The starting design is a nanobody of 112 residues, set against an orphan protein from Pseudoalteromonas tunicata, or possibly one domain of it. Every structure and binding outcome that follows is computed, and none has been measured.

Target sequence: MKTISIIILFGLLSGCSDPVVPQETVVKQVQETQLTQYKTATSALVEQIKANHNTQEIELQAQQLVNLSKGIIDDFLVVYPQCEAYLSALKQAADTIPTLPLADIESGYHADGRLPAFSDPNCYHAKDLLVHPATVQAIAKLGFNEPHLREQAQNELIEVLAHFSQVEMAIKKHSL

Starting nanobody: EVQLVESGGGLVQAGGSLRLSCVASGIDIGDNGLAWYRQPPGNERDWVATIGRSLTNYADSVKGRFTVSRDNAKNTLYLQMNSLEPEDTATYYCWDRNNNIWGQGTLVTVSS

In silico complex, binder last:
Amino acid sequence: MKTISIIILFGLLSGCSDPVVPQETVVKQVQETQLTQYKTATSALVEQIKANHNTQEIELQAQQLVNLSKGIIDDFLVVYPQCEAYLSALKQAADTIPTLPLADIESGYHADGRLPAFSDPNCYHAKDLLVHPATVQAIAKLGFNEPHLREQAQNELIEVLAHFSQVEMAIKKHSL
Amino acid sequence: EVQLVESGGGLVQAGGSLRLSCVASGIDIGDNGLAWYRQPPGNERDWVATIGRSLTNYADSVKGRFTVSRDNAKNTLYLQMNSLEPEDTATYYCWDRNNNIWGQGTLVTVSS
Repeated sequence: MKTISIIILFGLLSGCSDPVVPQETVVKQVQETQLTQYKTATSALVEQIKANHNTQEIELQAQQLVNLSKGIIDDFLVVYPQCEAYLSALKQAADTIPTLPLADIESGYHADGRLPAFSDPNCYHAKDLLVHPATVQAIAKLGFNEPHLREQAQNELIEVLAHFSQVEMAIKKHSL
Repeated sequence: EVQLVESGGGLVQAGGSLRLSCVASGIDIGDNGLAWYRQPPGNERDWVATIGRSLTNYADSVKGRFTVSRDNAKNTLYLQMNSLEPEDTATYYCWDRNNNIWGQGTLVTVSS
């Protein structure tokens, strides 16, 4: 079988042994994988925070959600190109956001003080897929010694699942 | 350092085909949203096509004639242009959303 792909199995090695995969099938497979990974990883991270797992591990998992959100946002921007300036500015700030004080994250990225204007409220759903796990990453850097920080981190991830549902619906509706 | 290098432009007769390439370095093209734009002589850059992680979209003027794709192993974005018209004459640019980086462009001239 294909052994050269990242999952290993979709390659163009040797003769007629490799099936031709229709482009529609490949597109649906990639889309389902990234959406499923985000949803599953978000739910798992909520449980890790509740179970008081290692804070460095929680930070790494939150960073991985931020990275997954970038690909989901790129597909969202195919569907909602009017969100381009807003979400591109957000993606360009992705590595900076988790280094900021929590108050600056709130004013700059939850309340959009550092983001360009936009006209379509659907843009917020996609923004929150990045900003919420980036906020959890910032909280993990502070540590969970204070109960309100652990509760805040859990709430950030629980809230993002509602936004994820809106983004997932938009992306799947426009699939070939 | 992020760099995008377009190639494949040239002179072609109307009805003909060209395939443009955009070779990326400093990024993993499979992880980024990318687009093709074009700038007709004396005009602003116009959007042509966008490729996300799994979705694509096209300007109305090129739908059905142009196809955007990428080859992750070669770190290369492609634009297949079929049924070319003189109005497709432009300098074509690839664009990386994450870094806001443009290539240098490749000129396509479609003669009638």

Numbering runs sequentially along each chain rather than by an antibody scheme. The nanobody sits on a largely helical surface. In CDR2, the backbones of Arg53, Ser54 and Leu55 hydrogen-bond to the target's Asp75, and Leu55 also rests on the target's Val78. In CDR1, the Gly33 backbone bonds to the target's Asp74. In CDR3, Arg97 forms salt bridges with the target's Asp74 and Glu84, while Trp95 lies against that glutamate and Asn98 bonds to the target's Lys91.

Each mutant is built from, and compared with, the template, meaning the best design so far. Edits always refer to the nanobody.

Arg53→Ile likely leaves complex formation about where it was. Like the arginine, the isoleucine lies against the target's Gln34 and Gly71 and keeps the backbone hydrogen bond to Asp75. A backbone bond needs no particular side chain, which may explain why the charge is dispensable in this pose. The template stays as it is.

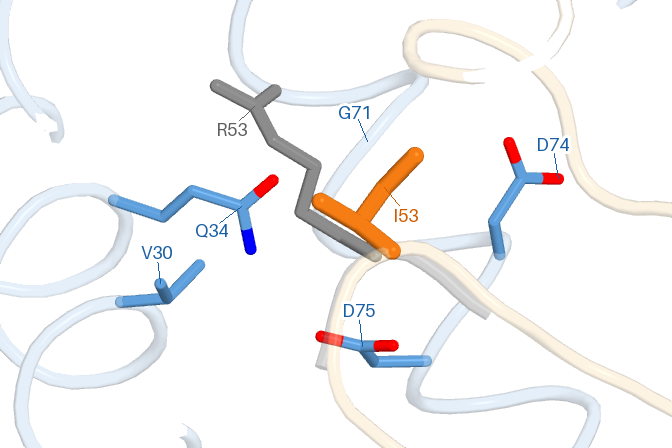
Arg53→Ile near the target's Gln34, Gly71 and Asp75, with the old side chain in gray, the new one in orange and target residues in blue. These views use one predicted model apiece and draw its polar contacts as dashes; the text goes by what most predictions agree on, which may be fewer bonds.

With Asp31→Gln/Arg97→Ile/Asn98→Val, predicted binding deteriorates sharply, and no reliable pose emerges. Asp31, in CDR1, only grazes the target, but the CDR3 residues make polar contacts that hydrocarbon side chains cannot reproduce. Isoleucine cannot pair with the target's Asp74 or Glu84, and valine has no side-chain group to bond with Lys91. These losses are plausible causes, though the edits cannot be judged separately.

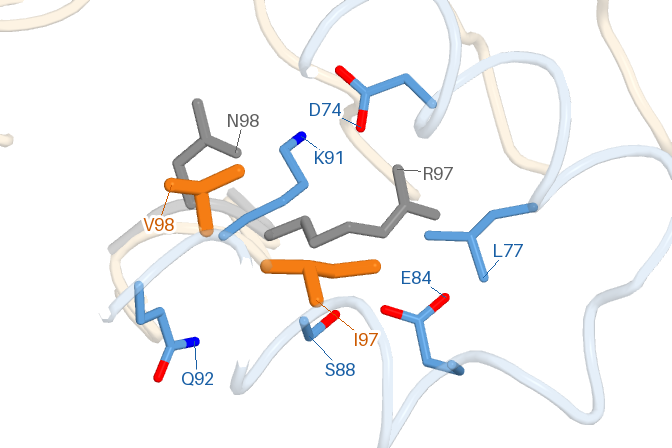
Arg97→Ile and Asn98→Val, overlaid on the template's pose, near the target's Asp74, Glu84 and Lys91.

Modeled next is Asn32→Tyr/Gly52→Ala, which appears to impair binding severely. The mutant has no dependable placement. In the template, Asn32 of CDR1 brushes the target's Asp74, and Gly52 of CDR2 brushes Asp74, Asp75 and Val78. Light contact need not mean spare room: both edits add bulk, and replacing glycine also restricts the shapes a loop can take.

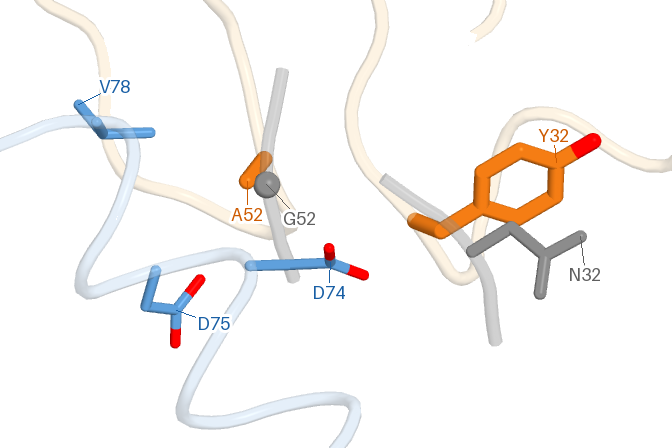
Asn32→Tyr and Gly52→Ala beside the target's Asp74, Asp75 and Val78.

Relative to the template, Gly52→Asn/Ser54→Lys/Asn57→Phe seems to strongly disfavor complex formation, again without a trustworthy pose. Ser54 hydrogen-bonds to the target's Asp75, while Gly52 and Asn57 lie at the edge of contact with Val78. Lysine might look like a good partner for an aspartate, but all these edits enlarge CDR2 side chains, and crowding may outweigh any attraction.

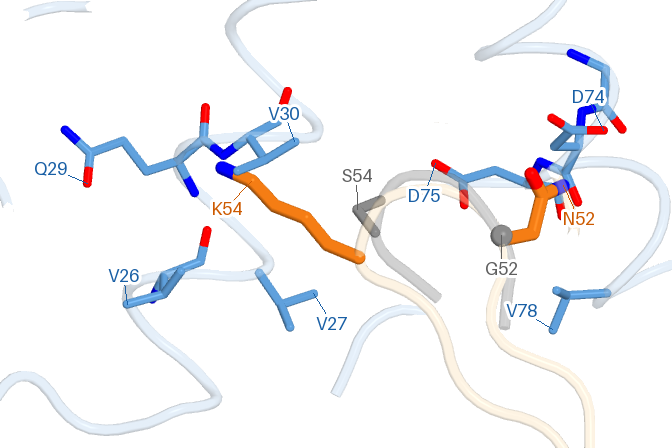
Gly52→Asn and Ser54→Lys, overlaid on the template's pose, near the target's Val30, Asp74, Asp75 and Val78.

Introducing Asp31→Asn greatly raises the nanobody's predicted affinity. The aspartate barely reaches the target's Asp74, and the asparagine makes no steady contact at all, so local contacts do not explain the gain. Removing a negative charge near an acidic surface may help.

The pose also shifts. The nanobody's Trp47 now meets the target's Pro81, and its Thr50 meets Val78. Arg53 trades packing on the target's Gln34 and Gly71 for packing on Val27, and Gly33 gives up its bond to Asp74. This mutant becomes the template.

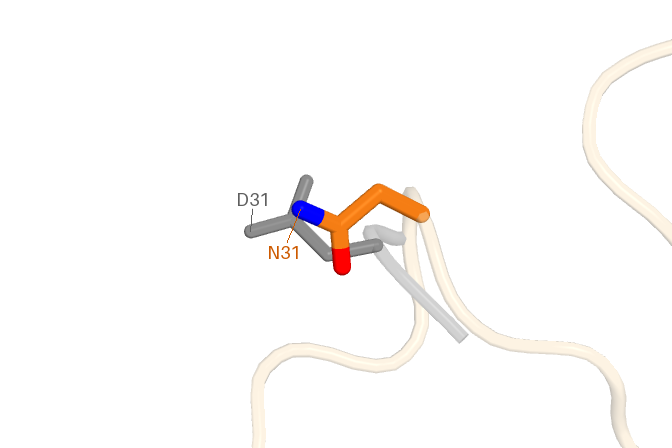
Asp31→Asn, with the earlier nanobody superimposed on the mutant's pose and no target residue near enough to be drawn.

Leu55→Met/Asn57→Arg likely disfavors complex formation by a wide margin, and the mutant finds no convincing pose. In the shifted template, Leu55 nestles among the target's Asp75, Val78, His174 and Ser175, and Asn57 hydrogen-bonds to the backbone of Val78 and Val79. Methionine gives up leucine's branched shape, and arginine is probably too long to make the same short-range bonds. Either edit could be responsible.

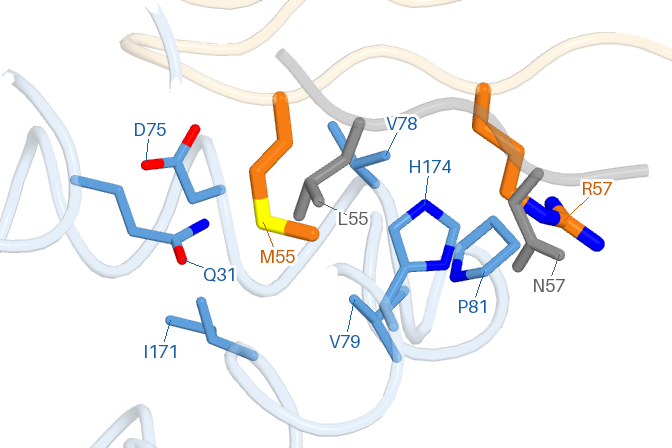
Leu55→Met and Asn57→Arg near the target's Asp75, Val78, Val79 and His174.

For Ser54→Glu/Leu55→Val/Thr56→Ser, computed binding falls far below the template's. Glu54 leaves the serine's partners, the target's Val27 and Gln31, to lie against Thr33 and Gln34 and bond to the Gln34 backbone. It also brings a negative charge close to Asp75. Val55 keeps most of the leucine's packing but loses Ser175, and Ser56 keeps the threonine's backbone bond to His174. Elsewhere, the nanobody's Trp47 leaves the target's Pro81. With gains and losses mixed, the contacts point to no single cause.

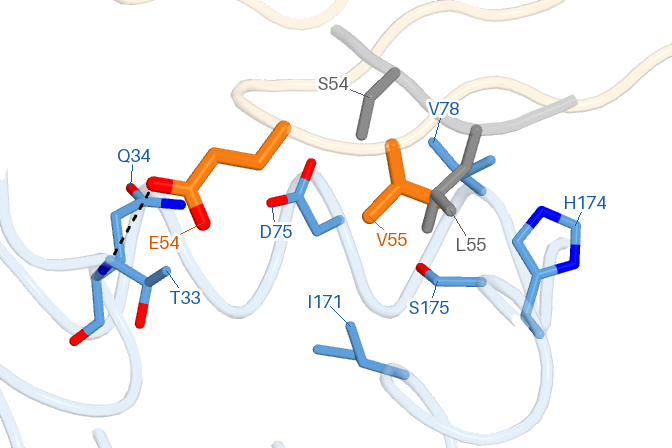
Ser54→Glu and Leu55→Val among the target's Thr33, Gln34, Asp75, Val78 and His174.

Leu55→Arg/Arg97→Val appears in the model to impair binding heavily, leaving no credible pose. One edit puts a long, charged side chain where leucine fits against the target's Val78 and His174. The other removes the charge that pairs with the target's Glu84. Both look like chemical mismatches, but their shares of the loss are unknown.

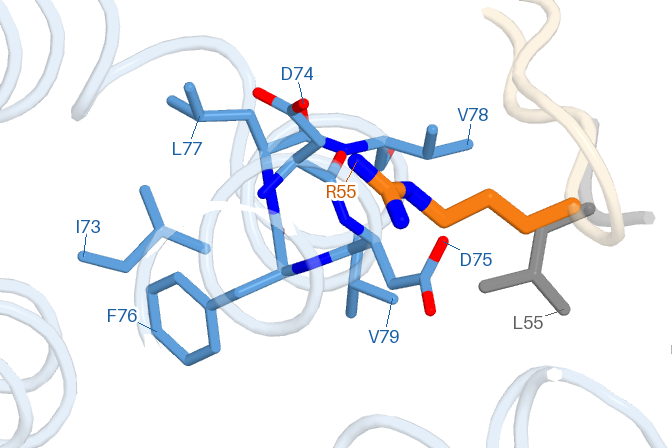
Leu55→Arg, overlaid on the template's pose, near the target's Asp75, Val78 and Val79.

Compared with the template, Gly52→Leu/Arg97→Ile seems far less favorable to complex formation, and its placement is unresolved. Leucine adds bulk where glycine just skims the target's Val78. Isoleucine could in principle lie against the target's Leu77, as the arginine does, but it cannot form the salt bridge to Glu84. Both positions have been changed in earlier weak mutants, so both remain suspect.

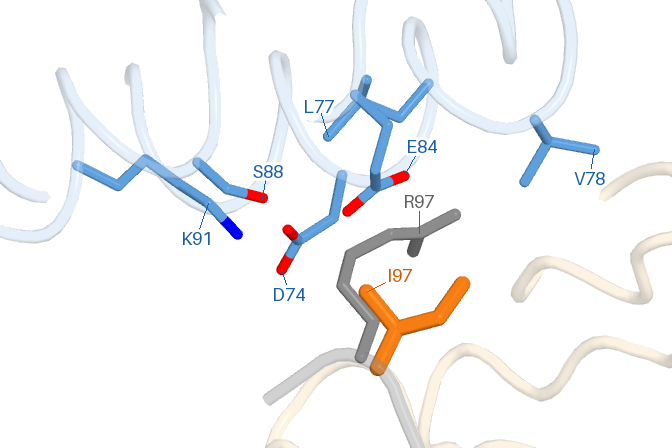
Arg97→Ile, overlaid on the template's pose, near the target's Asp74, Leu77 and Glu84.

Introducing Ser54→Glu/Leu55→Val/Arg97→Lys lowers predicted affinity. Glu54 again reaches the target's Thr33 and Gln34 while sitting near the like charge of Asp75, and Val55 again lies on Asp75, Val78 and His174. Lys97 preserves the salt bridge to Glu84 but loses the arginine's packing. The pose moves, and the nanobody's Arg53 exchanges its salt bridge with Asp75 for a backbone bond. The new contacts apparently do not make up for those lost.

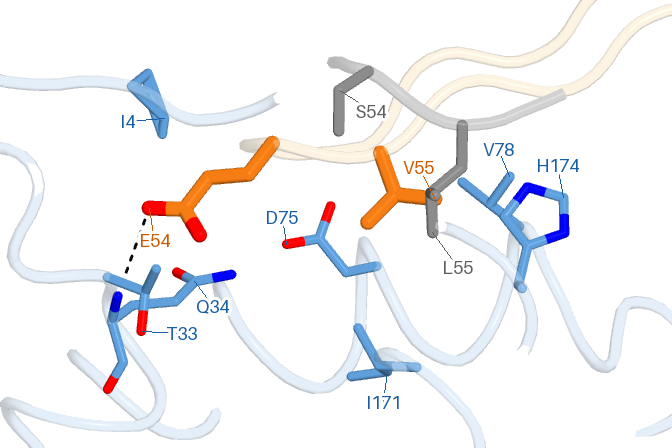
Ser54→Glu and Leu55→Val with the target's Thr33, Gln34, Asp75, Val78 and His174 around them.

Gly33→Thr/Ser54→Glu/Leu55→Val likely favors complex formation, and strongly. The nanobody's new Thr33 lightly touches the target's Asp74 and Val78, where glycine had no steady contact. Glu54 makes its now familiar contacts with the target's Thr33 and Gln34, and is still close to Asp75. In this shifted pose, however, its backbone also bonds to the backbone of the target's Leu176, and Thr56 pairs likewise with His174. Val55 reaches Ile171 in addition to Asp75, Val78 and His174.

The same edits at 54 and 55 have twice been part of weaker mutants. Threonine at 33 may help seat CDR2 against the end of the target chain, though it is never tested alone. All three edits pass into the template.

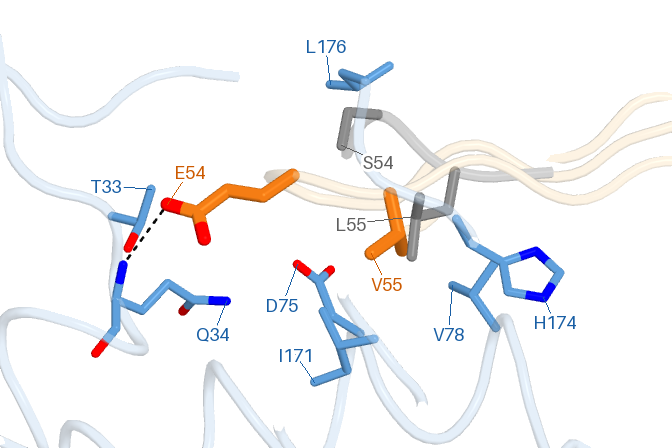
Ser54→Glu and Leu55→Val near the target's Gln34, Asp75, Val78, Ile171, His174 and Leu176.

With Gly30→Glu/Glu54→Thr/Asn57→Tyr, predicted binding deteriorates greatly. Position 30, in CDR1, has no steady contact before or after. Thr54 removes the like charge beside the target's Asp75 and even bonds to it, but lets go of the target's Thr33 and Gln34. Tyr57 still rests on His174 but lacks the asparagine's bond to the Val78 backbone. Relieving an apparent repulsion is no guarantee of improvement when other contacts disappear with it.

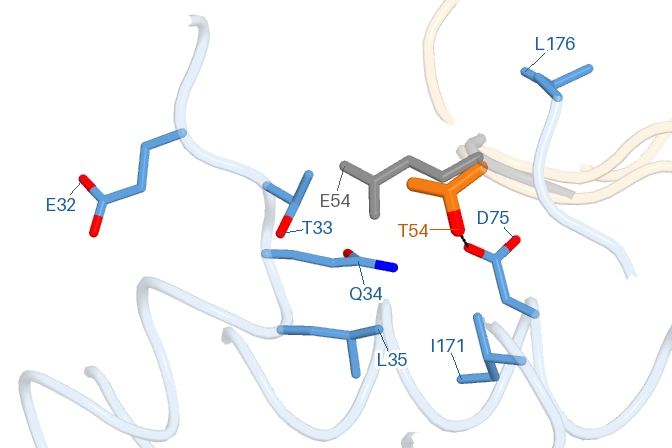
Glu54→Thr near the target's Thr33, Gln34, Asp75 and Leu176.

Val55→Ile, modeled alone, appears to impair binding. Isoleucine keeps all of the valine's packing and adds the target's Val79, yet the nanobody's Arg53 loses a hydrogen bond to the target's Gln34. The extra carbon may nudge the loop out of position. In this pose, more hydrophobic contact does not seem to mean a better fit.

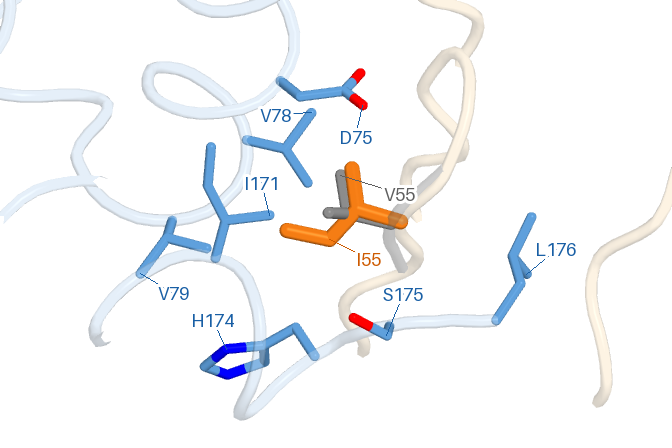
Val55→Ile among the target's Asp75, Val78, Val79, Ile171 and His174.

Relative to the template, Asn57→Thr/Arg97→Gln seems to disfavor complex formation markedly. Thr57 lies against the target's Val78 and His174 but drops the hydrogen bond to the Val78 backbone. Arg97 bridges to both Asp74 and Glu84 in this template, whereas the neutral glutamine only grazes Glu84. Polarity alone seems a poor substitute for charge, although the edit at 57 may share the blame.

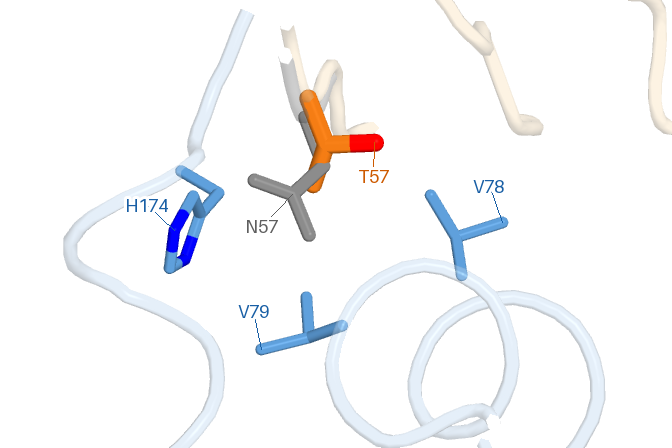
Asn57→Thr beside the target's Val78, Val79 and His174.

Introducing Thr33→Ser/Ile51→Val greatly lowers the computed affinity. Each edit removes just a methyl group. Ser33 brushes the target's Asp74 and Val78 as threonine does, while Val51, in CDR2, loses the isoleucine's packing on the target's Leu176. Those small contact changes hardly explain so large a drop, and the methyl groups may also support the shapes of the loops.

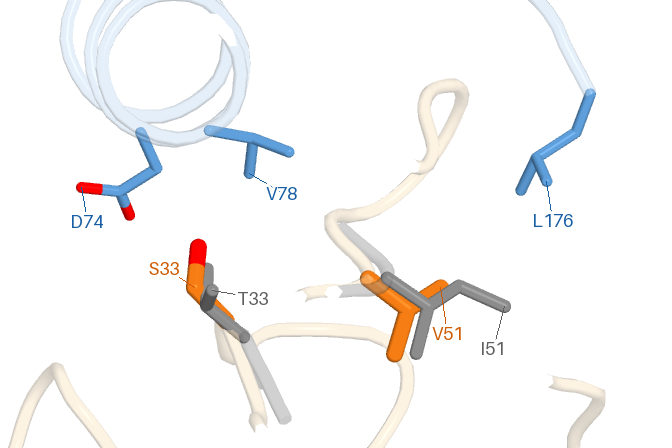
Thr33→Ser and Ile51→Val near the target's Asp74, Val78 and Leu176.

Thr56→Ser/Arg97→Lys likely favors complex formation. Ser56 gives up the threonine's packing on the target's Leu176, but keeps the backbone pairing with His174 and adds further hydrogen bonding to that residue. Lys97 releases Asp74 and retains the salt bridge to Glu84. Each edit appeared earlier in a weaker mutant built on another template, so their value seems to depend on context, and neither can be credited alone. Both are carried forward.

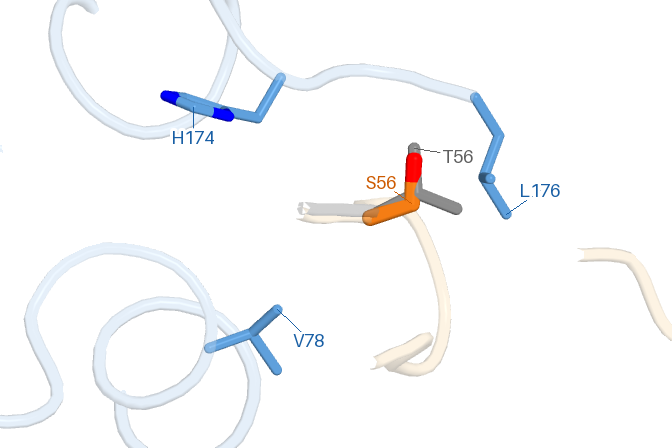
Thr56→Ser near the target's Val78, His174 and Leu176.

This mutant is the best design overall. It carries Asp31→Asn/Gly33→Thr/Ser54→Glu/Leu55→Val/Thr56→Ser/Arg97→Lys, its interface is modeled with confidence, and it is predicted to bind far better than the starting nanobody.

Final nanobody: EVQLVESGGGLVQAGGSLRLSCVASGIDIGNNTLAWYRQPPGNERDWVATIGREVSNYADSVKGRFTVSRDNAKNTLYLQMNSLEPEDTATYYCWDKNNNIWGQGTLVTVSS

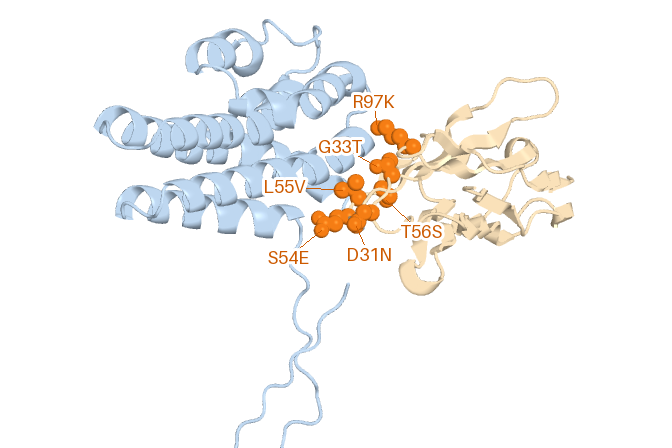
The whole final complex, with the target in pale blue, the nanobody in pale orange and side chains that differ from the start as orange spheres.

For this target, the predictions favor an interface carried mainly by CDR2. Its backbone bonds to the target's Asp75 through positions 53 and 54, and pairs with Leu176 and His174 through 54 and 56. Among side chains, they favor a compact valine at 55 against the target's Val78 and His174, with Thr50 also on Val78 and Ile51 on Leu176. Glutamate at 54 reaches the target's Thr33 and Gln34, a small serine suits 56, and asparagine at 57 bonds to the Val78 backbone. Outside CDR2, they favor a positive charge at 97 facing the target's Glu84, a neutral asparagine at 31, and threonine at 33 in company with Glu54 and Val55.

The changes to avoid are restoring aspartate at 31 and enlarging Val55, each supported by a single-edit comparison. Replacing Gly52 or Asn57, removing the charge at 97, and trimming Thr33 and Ile51 also look unfavorable in the predictions, though that evidence comes only from combined edits.